Client: The target is a bacterial peptidyl-prolyl cis-trans isomerase, and the site is a patch of aromatic and aliphatic side chains bordered by charged ones.

The target sequence is: MPTTATINTPKGTIEIELFAEDCPETVGNWVKLAKDGFYDGLKFHRVIADFMIQGGCPLGTGTGDPGYKFDDEPSALAKKHTGPGILSMANAGPNTNGSQFFITHVACPWLDGKHGVFGKVTSGQNVVDTIAQGDTMDKVTINEG

The starting minibinder, 63 residues long, is: MLEIYKRFNKFTRKELENKRAELVKYLKKKYPSGEEPNLDKISPEDRRKWKEKILVEMLLESR

A model of the two together, with the target as the first chain:
């Protein structure tokens, strides 16, 4: 009974498994923001081909946060960016998690130990791979089994 | 970016520092604000330079 998320975009739908048992703090934050509608209408403000798509900034600039920061969760930091479709927290250094996150296009071992991994794409990697900078998250829906 | 990472991961810290300095010098001439542009809207050569800078800086932070 995994916690899952659906991200609807103009390019299609992304389905994500969230690692709620392993990463309760990181997943809990993301789920709360999603359920509050925080992500609805925000854009992927930074997209780098053959790397990742990044979103979740309330300002759409990369400089915004949800009004708080939280510490790196050790279990999330321990997970590795092993391939496409890894859902992980963006940050500005240790213990600066907020609302911003990214989804990988490819393995990103240079991020291992620095960004907390808290989910994986289960369907719609083709959508992730076609997202352009400025594309919106029209709706983020949480499914808790 | 994985191929760039594989190459730079073999570099010593000093080689990474030298590469970063070279990249900063090149990019500062064309992008004087220092802000990362939308990489899809710049030349393929400059896009590679920006990707290299991202990787070099992350590798230096981890060492």
């Amino acid at each position: 009974m995994p916690t899952t998320a659906t991200i609807n975009t103009p390019k299609g739908t992304i389905e994500i498994e969230l690692f709620a048992e392993d990463c309760p703090e990181t997943v809990g934050n993301w789920v709360k923001l999603a359920k509050d509608g925080f992500y609805d209408g925000l854009k992927f403000h930074r997209v780098i081909a053959d790397f990742m798509i990044q979103g979740g900034c309330p300002l759409g600039t990369g400089t915004g946060d949800p009004g708080y920061k939280f510490d790196d969760e050790p279990s999330a930091l321990a997970k590795k960016h092993t391939g496409p479709g890894i859902l992980s927290m963006a940050n500005a250094g240790p213990n600066t998690n907020g609302s911003q996150f990214f989804i990988t296009h490819v393995a990103c071992p240079w991020l291992d130990g620095k960004h907390g991994v808290f989910g994986k794409v289960t369907s719609g990697q083709n959508v992730v791979d076609t997202i352009a900078q400025g594309d919106t998250m029209d709706k983020v829906t949480i499914n808790e089994g | 970016m994985l191929e760039i990472y594989k190459r730079f991961n073999k570099f010593t810290r000093k080689e990474l520092e030298n590469k970063r300095a070279e990249l900063v010098k090149y990019l500062k001439k064309k992008y004087p604000s220092g802000e990362e542009p939308n990489l899809d809207k710049i030349s393929p050569e400059d896009r590679r330079k920006w990707k290299e800078k991202i990787l070099v800086e992350m590798l230096l932070e981890s060492r």

How do they meet?

Consultant: All the structures and binding effects here are computed, and none has been checked by experiment. The binder's Met1 rests on target Phe51 and Trp110, while Leu2 and Tyr5 of its first helix cover target Pro109 and Trp110. In a binder loop, Glu36 forms a salt bridge with target Arg46, Asn38 meets target Gln133, and Leu39 touches target Ile48.

From the binder's third helix, Lys51 lies against Ile48 and hydrogen-bonds to the backbone of target Ala49, and Leu55 touches Trp110. Binder Met58 contacts target Trp110 and Leu111, with a backbone hydrogen bond to target Lys114.

Client: What does Leu2Val/Asn38Leu/Ile54Pro/Leu55Met do to binding?

Consultant: It greatly weakens predicted binding. The shorter Val2 keeps target Trp110 but loses Pro109, Leu38 leaves Gln133, Met55 moves from Trp110 to Phe51, and Pro54 settles on Ile48, which Ile54 only grazed. The binder shifts, gaining salt bridges from its Lys51 and Glu61 to target Asp50 and Arg46, but losing the contacts of Glu36 with Arg46, Leu39 with Ile48 and Tyr5 with Pro109. Proline may distort the third helix, though its effect isn't isolated.

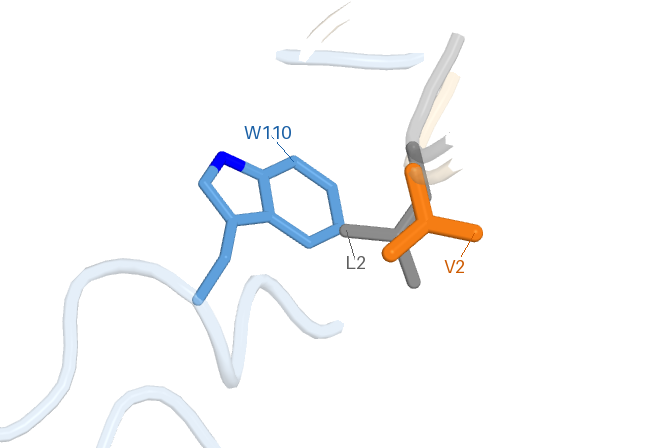
Leu2Val beside target Trp110, with the old binder laid onto the new pose, the old side chain gray, the new one orange and the target blue. Only one of the repeated predictions is pictured each time, with dashes for its possible hydrogen bonds; the description keeps to bonds found in a majority of the models.

Client: Does Glu36Asp/Asn38Tyr/Lys51Pro/Met58Trp make the association less stable?

Consultant: Yes, it is predicted to be far less stable, with no reliable placement of the binder. The original residues engage target Arg46, Gln133, Ile48 and Trp110, respectively. A helical proline or the bulk of tryptophan could each contribute.

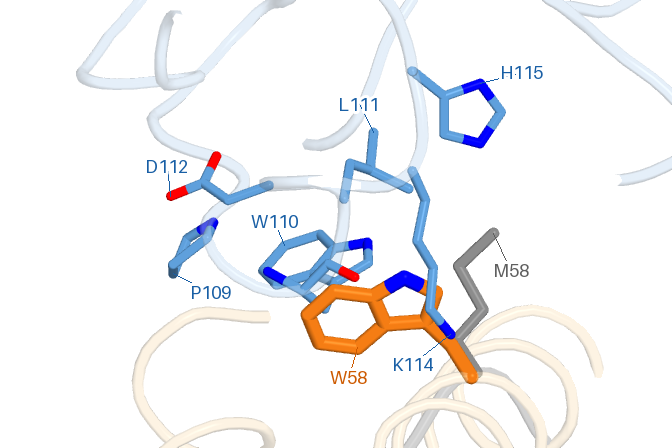
Met58Trp overlaid on the earlier pose, near target Trp110, Leu111 and Lys114.

Client: Would Met1Ala/Leu39Phe/Lys51Asn/Met58Leu hurt how this binder sticks?

Consultant: Yes, it's predicted to hurt badly, and the new contacts are uncertain. Alanine probably lacks Met1's reach toward target Phe51 and Trp110, and asparagine lacks the long carbon chain that Lys51 lays against target Ile48.

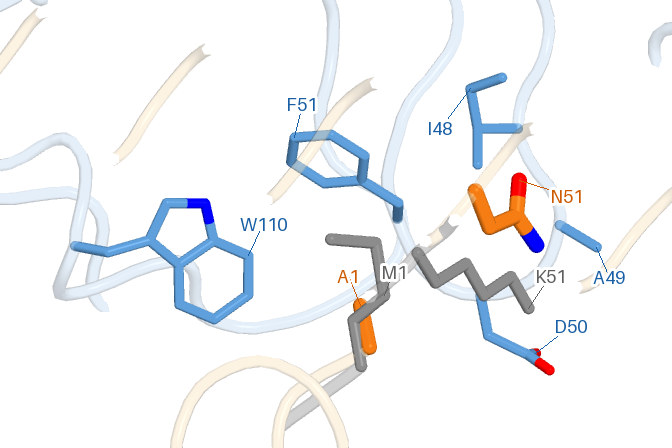
Met1Ala and Lys51Asn with target Ile48, Ala49, Phe51 and Trp110.

Client: Sort Leu2Lys/Glu36Tyr/Leu39Glu/Ser62Glu into a bin: stronger binder, weaker binder or no change.

Consultant: Much weaker binder, by prediction, with no dependable bound arrangement. Charges replace the leucines covering target Pro109, Trp110 and Ile48, and tyrosine cannot form a salt bridge with target Arg46. Any of these might be costly.

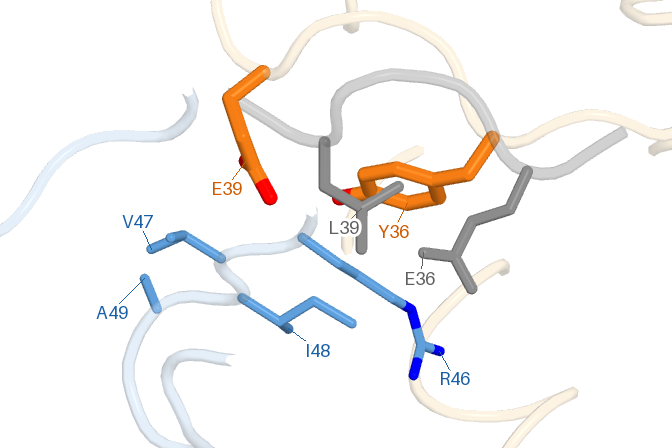
Glu36Tyr and Leu39Glu overlaid on the earlier pose, near target Arg46 and Ile48.

Client: Should I expect Glu61Gln to boost binding?

Consultant: No, expect essentially no change. Glu61, in the third helix, only brushes target Lys114, and glutamine makes no lasting contact, so this charge seems dispensable here. The starting design remains the incumbent.

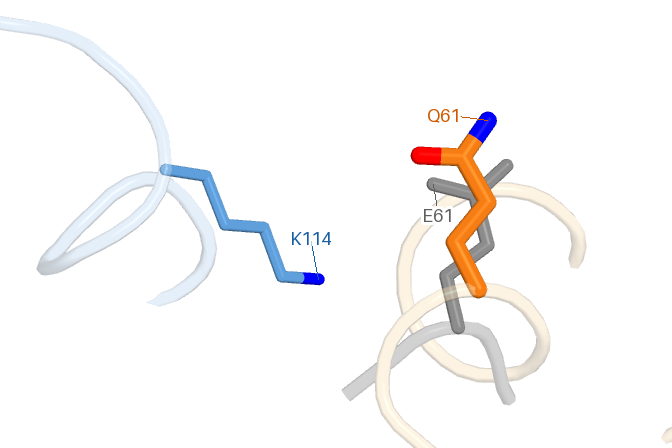
Glu61Gln beside target Lys114.

Client: Is the Leu2Arg/Leu39Glu/Leu55Tyr/Ser62Pro mutant a stronger binder than the incumbent?

Consultant: No, it is modelled as far weaker, and its position is unresolved. Leucines that touch target Pro109, Trp110 and Ile48 become charged or bulkier, which probably suits those nonpolar surfaces poorly. Proline may also fray the helix end near target Lys114.

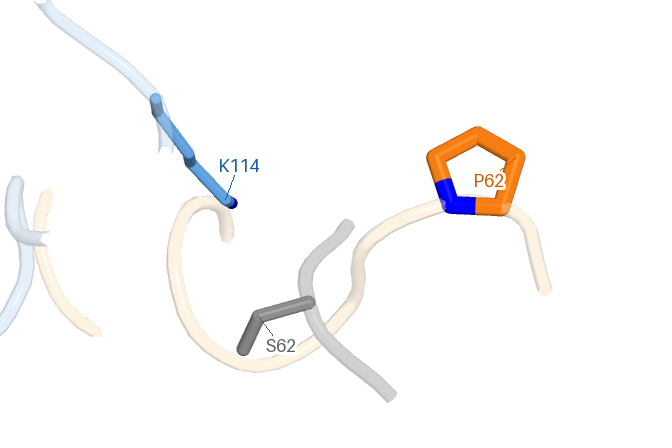
Ser62Pro overlaid on the earlier pose, beside target Lys114.

Client: What does Leu2Phe/Tyr5Ile/Asp40Glu/Leu55Phe do to binding?

Consultant: It sharply weakens predicted binding, leaving no trustworthy complex. Binder positions 2, 5 and 55 surround target Trp110, whereas Asp40 only skims target Ala49. The replacements around Trp110 are all hydrophobic, which suggests that greasiness is insufficient without a matching shape.

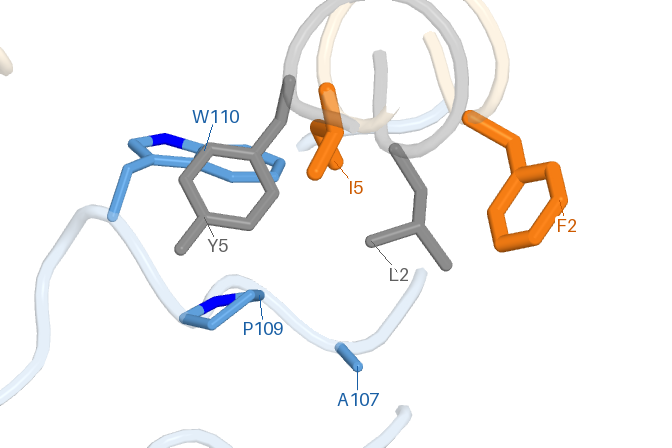
Tyr5Ile and Leu2Phe overlaid on the earlier pose, near target Ala107, Pro109 and Trp110.

Client: Does Tyr5Leu alone make the association less stable?

Consultant: Yes, computed stability drops steeply, and the binder finds no clear seat. Tyr5 lies against target Pro109 and Trp110. Aromatic rings pack well against both proline and tryptophan, and leucine probably cannot supply that broad, flat face.

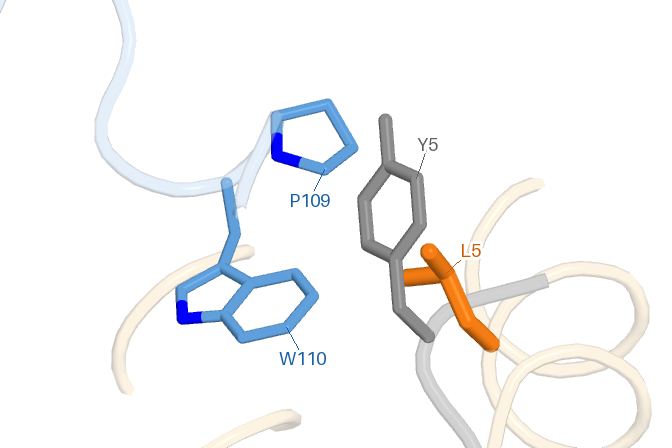
Tyr5Leu overlaid on the earlier pose, beside target Pro109 and Trp110.

Client: Would Met58Phe hurt how the binder sticks?

Consultant: Yes, it's predicted to hurt severely, with no convincing docking. Flexible methionine fits against target Trp110 and Leu111 while its backbone bonds to Lys114. A rigid ring may be too bulky for such a close approach.

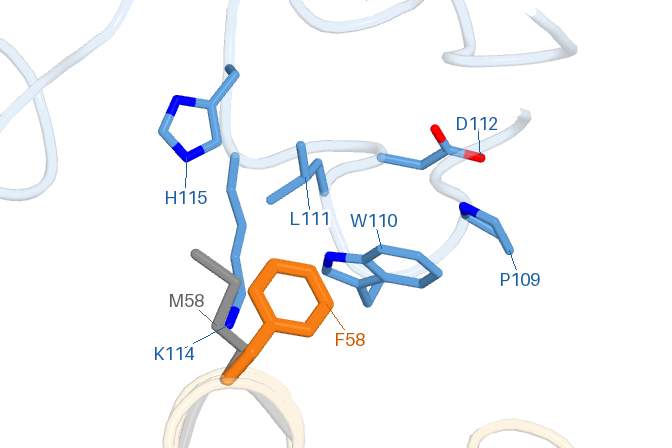
Met58Phe overlaid on the earlier pose, among target Trp110, Leu111 and Lys114.

Client: Which bin takes Asn9Lys/Thr12Ser/Glu45Lys/Ser62Asp: stronger, weaker or no change?

Consultant: Stronger, by prediction, and this mutant becomes the incumbent. Ser62 hardly reaches target Lys114, whereas the negatively charged Asp62 forms a salt bridge with it. Binder positions 9, 12 and 45 make no persistent target contact before or after. The bridge is a plausible contributor, but the swaps arrive together, so none earns individual credit.

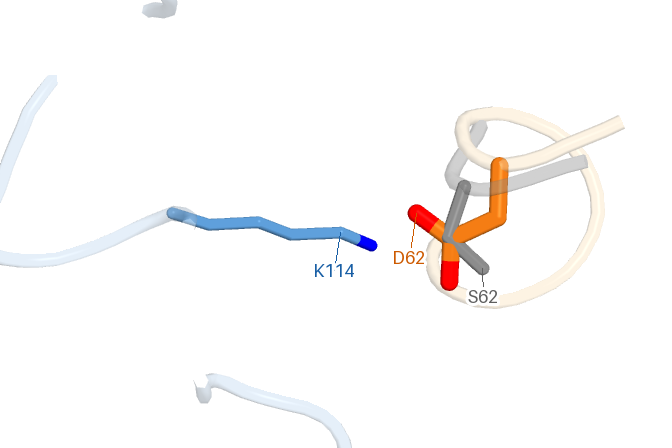
Ser62Asp beside target Lys114.

Client: Should I expect Tyr5Leu to boost binding in this new background?

Consultant: No, expect a large decline, again without a settled placement. The incumbent's swaps apparently cannot compensate for removing the ring from target Pro109 and Trp110.

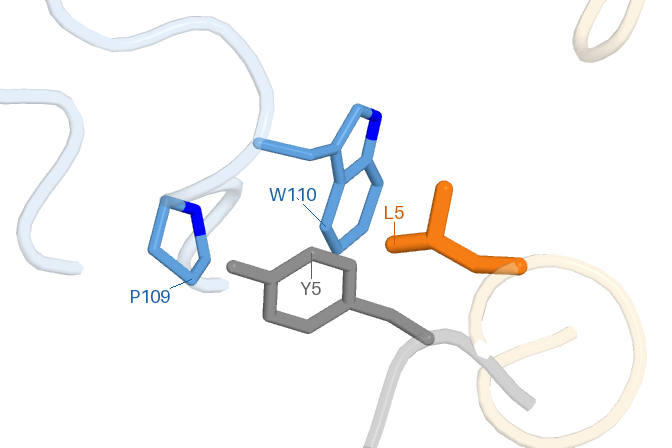
Tyr5Leu with target Pro109 and Trp110.

Client: Is the Glu36Asp mutant a stronger binder than the incumbent?

Consultant: No, it is predicted to be much weaker. From its loop, Glu36 both leans on target Arg46 and forms a salt bridge with it, while Asp36 scarcely makes contact. The charge is unchanged but the side chain is one carbon shorter, so reach appears to matter.

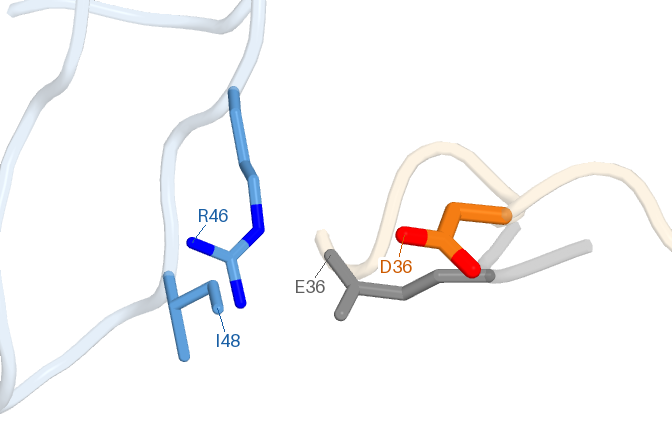
Glu36Asp near target Arg46 and Ile48.

Client: What does Leu2Val/Asn38Met/Lys51Glu/Leu59Ala do to binding?

Consultant: It weakens modelled binding greatly, and no reliable contacts emerge. Valine trims a side chain covering target Pro109 and Trp110. Replacing binder Lys51, which engages target Ile48 and Ala49, also puts a negative charge near target Asp50, where repulsion is possible.

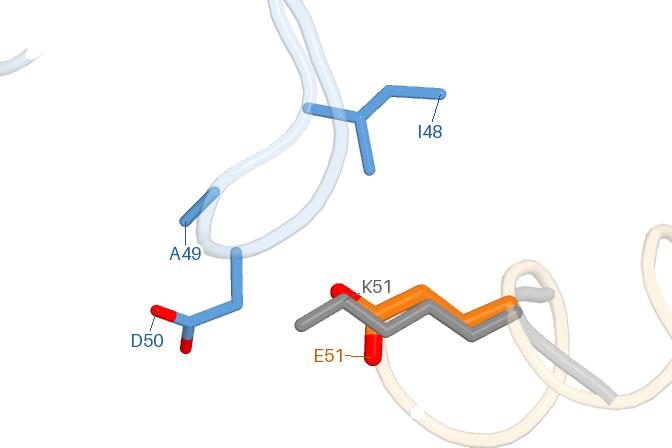
Lys51Glu overlaid on the earlier pose, near target Ile48, Ala49 and Asp50.

Client: Does Ile42Val/Pro44Ala/Leu55Ile/Asp62Ser make the association less stable?

Consultant: No, predicted stability is about the same, so the incumbent stays. Ile55 touches target Trp110 as leucine does, and binder positions 42 and 44 remain out of steady contact. Ser62 gives up the bridge to target Lys114, while binder Met58 regains a Trp110 contact that the incumbent lacks. Either the changes offset one another or that bridge matters less than it seems.

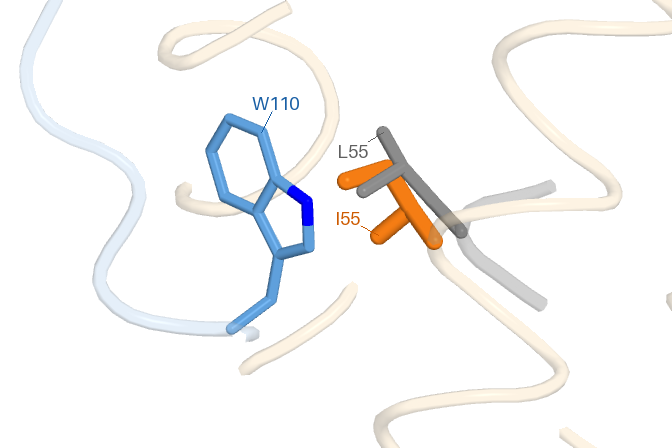
Leu55Ile beside target Trp110.

Client: Would Ile54Val hurt how the binder sticks?

Consultant: Yes, it's predicted to hurt a great deal. Ile54, in the third helix, only grazes target Arg46, Ile48 and Phe51, and valine still grazes Arg46 and Phe51. So small a contact difference doesn't explain the size of the loss.

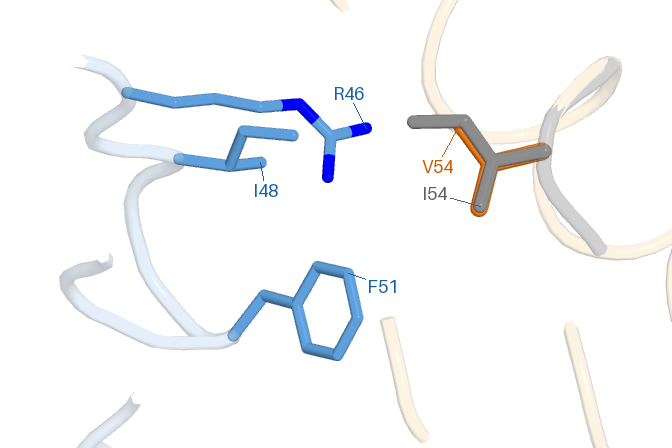
Ile54Val with target Arg46, Ile48 and Phe51.

Client: Sort Leu2Met/Asn38Asp/Leu55Phe/Met58Phe for me: stronger, weaker or unchanged?

Consultant: Far weaker in the predictions, with no well-defined complex. The mutant includes Met58Phe, already damaging alone, and adds another ring where Leu55 meets target Trp110. Crowding is plausible, although the swaps facing target Pro109 and Gln133 may contribute.

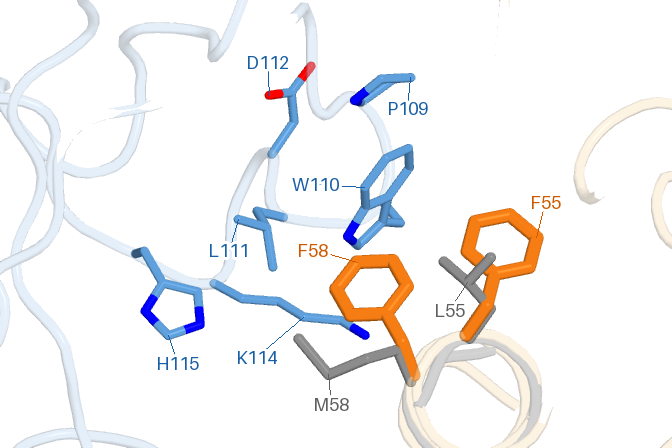
Met58Phe and Leu55Phe overlaid on the earlier pose, near target Trp110, Leu111 and Lys114.

Client: Should I expect Met1Leu to boost binding?

Consultant: No, expect a steep decline. Leucine keeps methionine's contacts with target Phe51 and Trp110 and even adds a backbone-to-backbone hydrogen bond with target Asp50. The contacts don't account for this result.

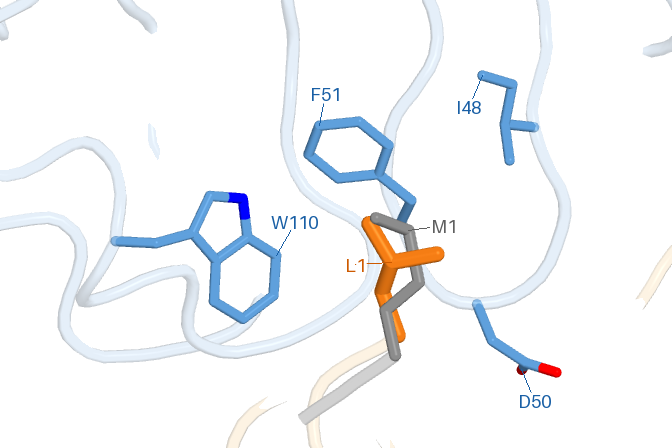
Met1Leu with target Asp50, Phe51 and Trp110.

Client: Is the Met58Ala mutant a stronger binder than the incumbent?

Consultant: Yes, it is predicted to be stronger, and it becomes the incumbent. Ala58 keeps the backbone hydrogen bond to target Lys114 and rests on Trp110 instead of Leu111, while binder Ile54 now packs against target Phe51. A small, helix-friendly side chain may let the third helix sit more snugly, which would also fit the loss with phenylalanine.

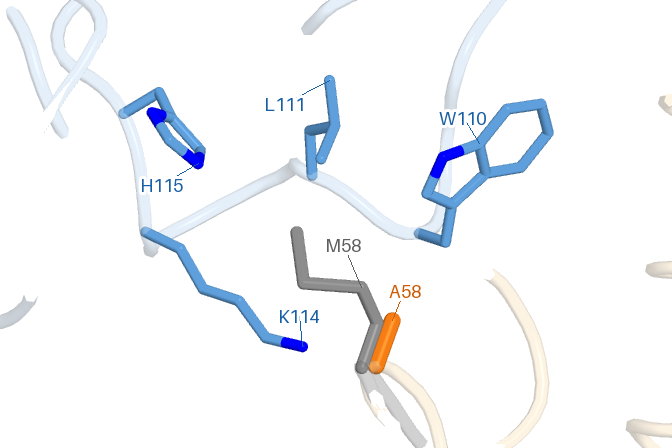
Met58Ala among target Trp110, Leu111, Lys114 and His115.

Client: What does Met1Trp/Glu36Thr/Leu39Met/Ala58Asn do to binding?

Consultant: It heavily weakens predicted binding and leaves the placement uncertain. Threonine cannot keep the salt bridge to target Arg46, tryptophan may crowd target Phe51 and Trp110, and asparagine puts a larger, polar group where alanine meets Trp110. Their effects can't be separated.

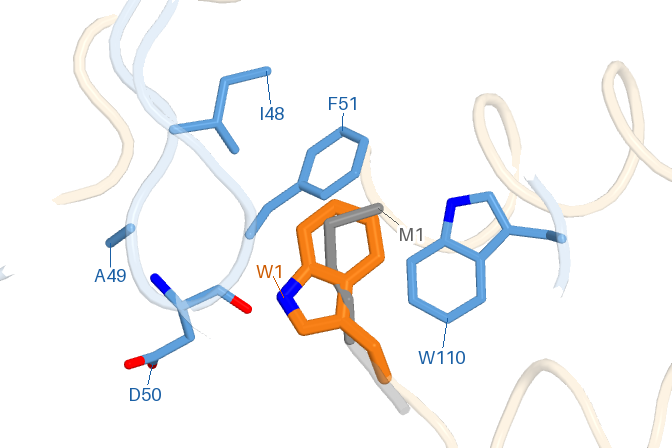
Met1Trp near target Ile48, Phe51 and Trp110.

Client: Which design is best overall?

Consultant: The one carrying Asn9Lys/Thr12Ser/Glu45Lys/Met58Ala/Ser62Asp. It is predicted to bind far better than the starting design, and its interface is modelled with confidence.

Its sequence is: MLEIYKRFKKFSRKELENKRAELVKYLKKKYPSGEEPNLDKISPKDRRKWKEKILVEALLEDR

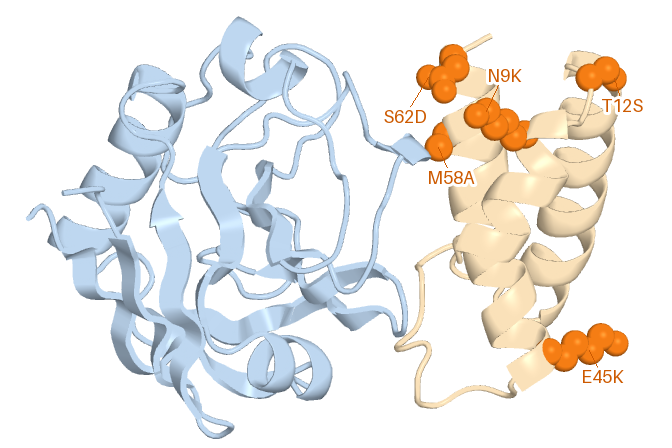
The whole final complex, with the target pale blue, the binder pale orange and side chains that differ from the start as orange spheres.

Client: So what does this target want from a binder?

Consultant: The predictions favor a closely fitted nonpolar cover over target Phe51, Pro109 and Trp110. On the binder, single swaps support methionine at 1, aromatic tyrosine at 5, isoleucine at 54 and small alanine at 58, along with a glutamate at 36 long enough to reach target Arg46.

The best design also keeps Leu2 on target Pro109, Asn38 on Gln133, Leu39 and Lys51 on Ile48, and Leu55 on Trp110, where isoleucine seems tolerated. Evidence for those positions comes only from combined swaps. Binder Glu61 and Asp62 both end up in salt bridges with target Lys114, though neither is shown to be essential.

The predictions disfavor a bulky ring at 58 and, less certainly, prolines in the third helix or charges replacing the interface leucines. They also argue against assuming that a similar side chain is a safe substitute at 1, 36 or 54.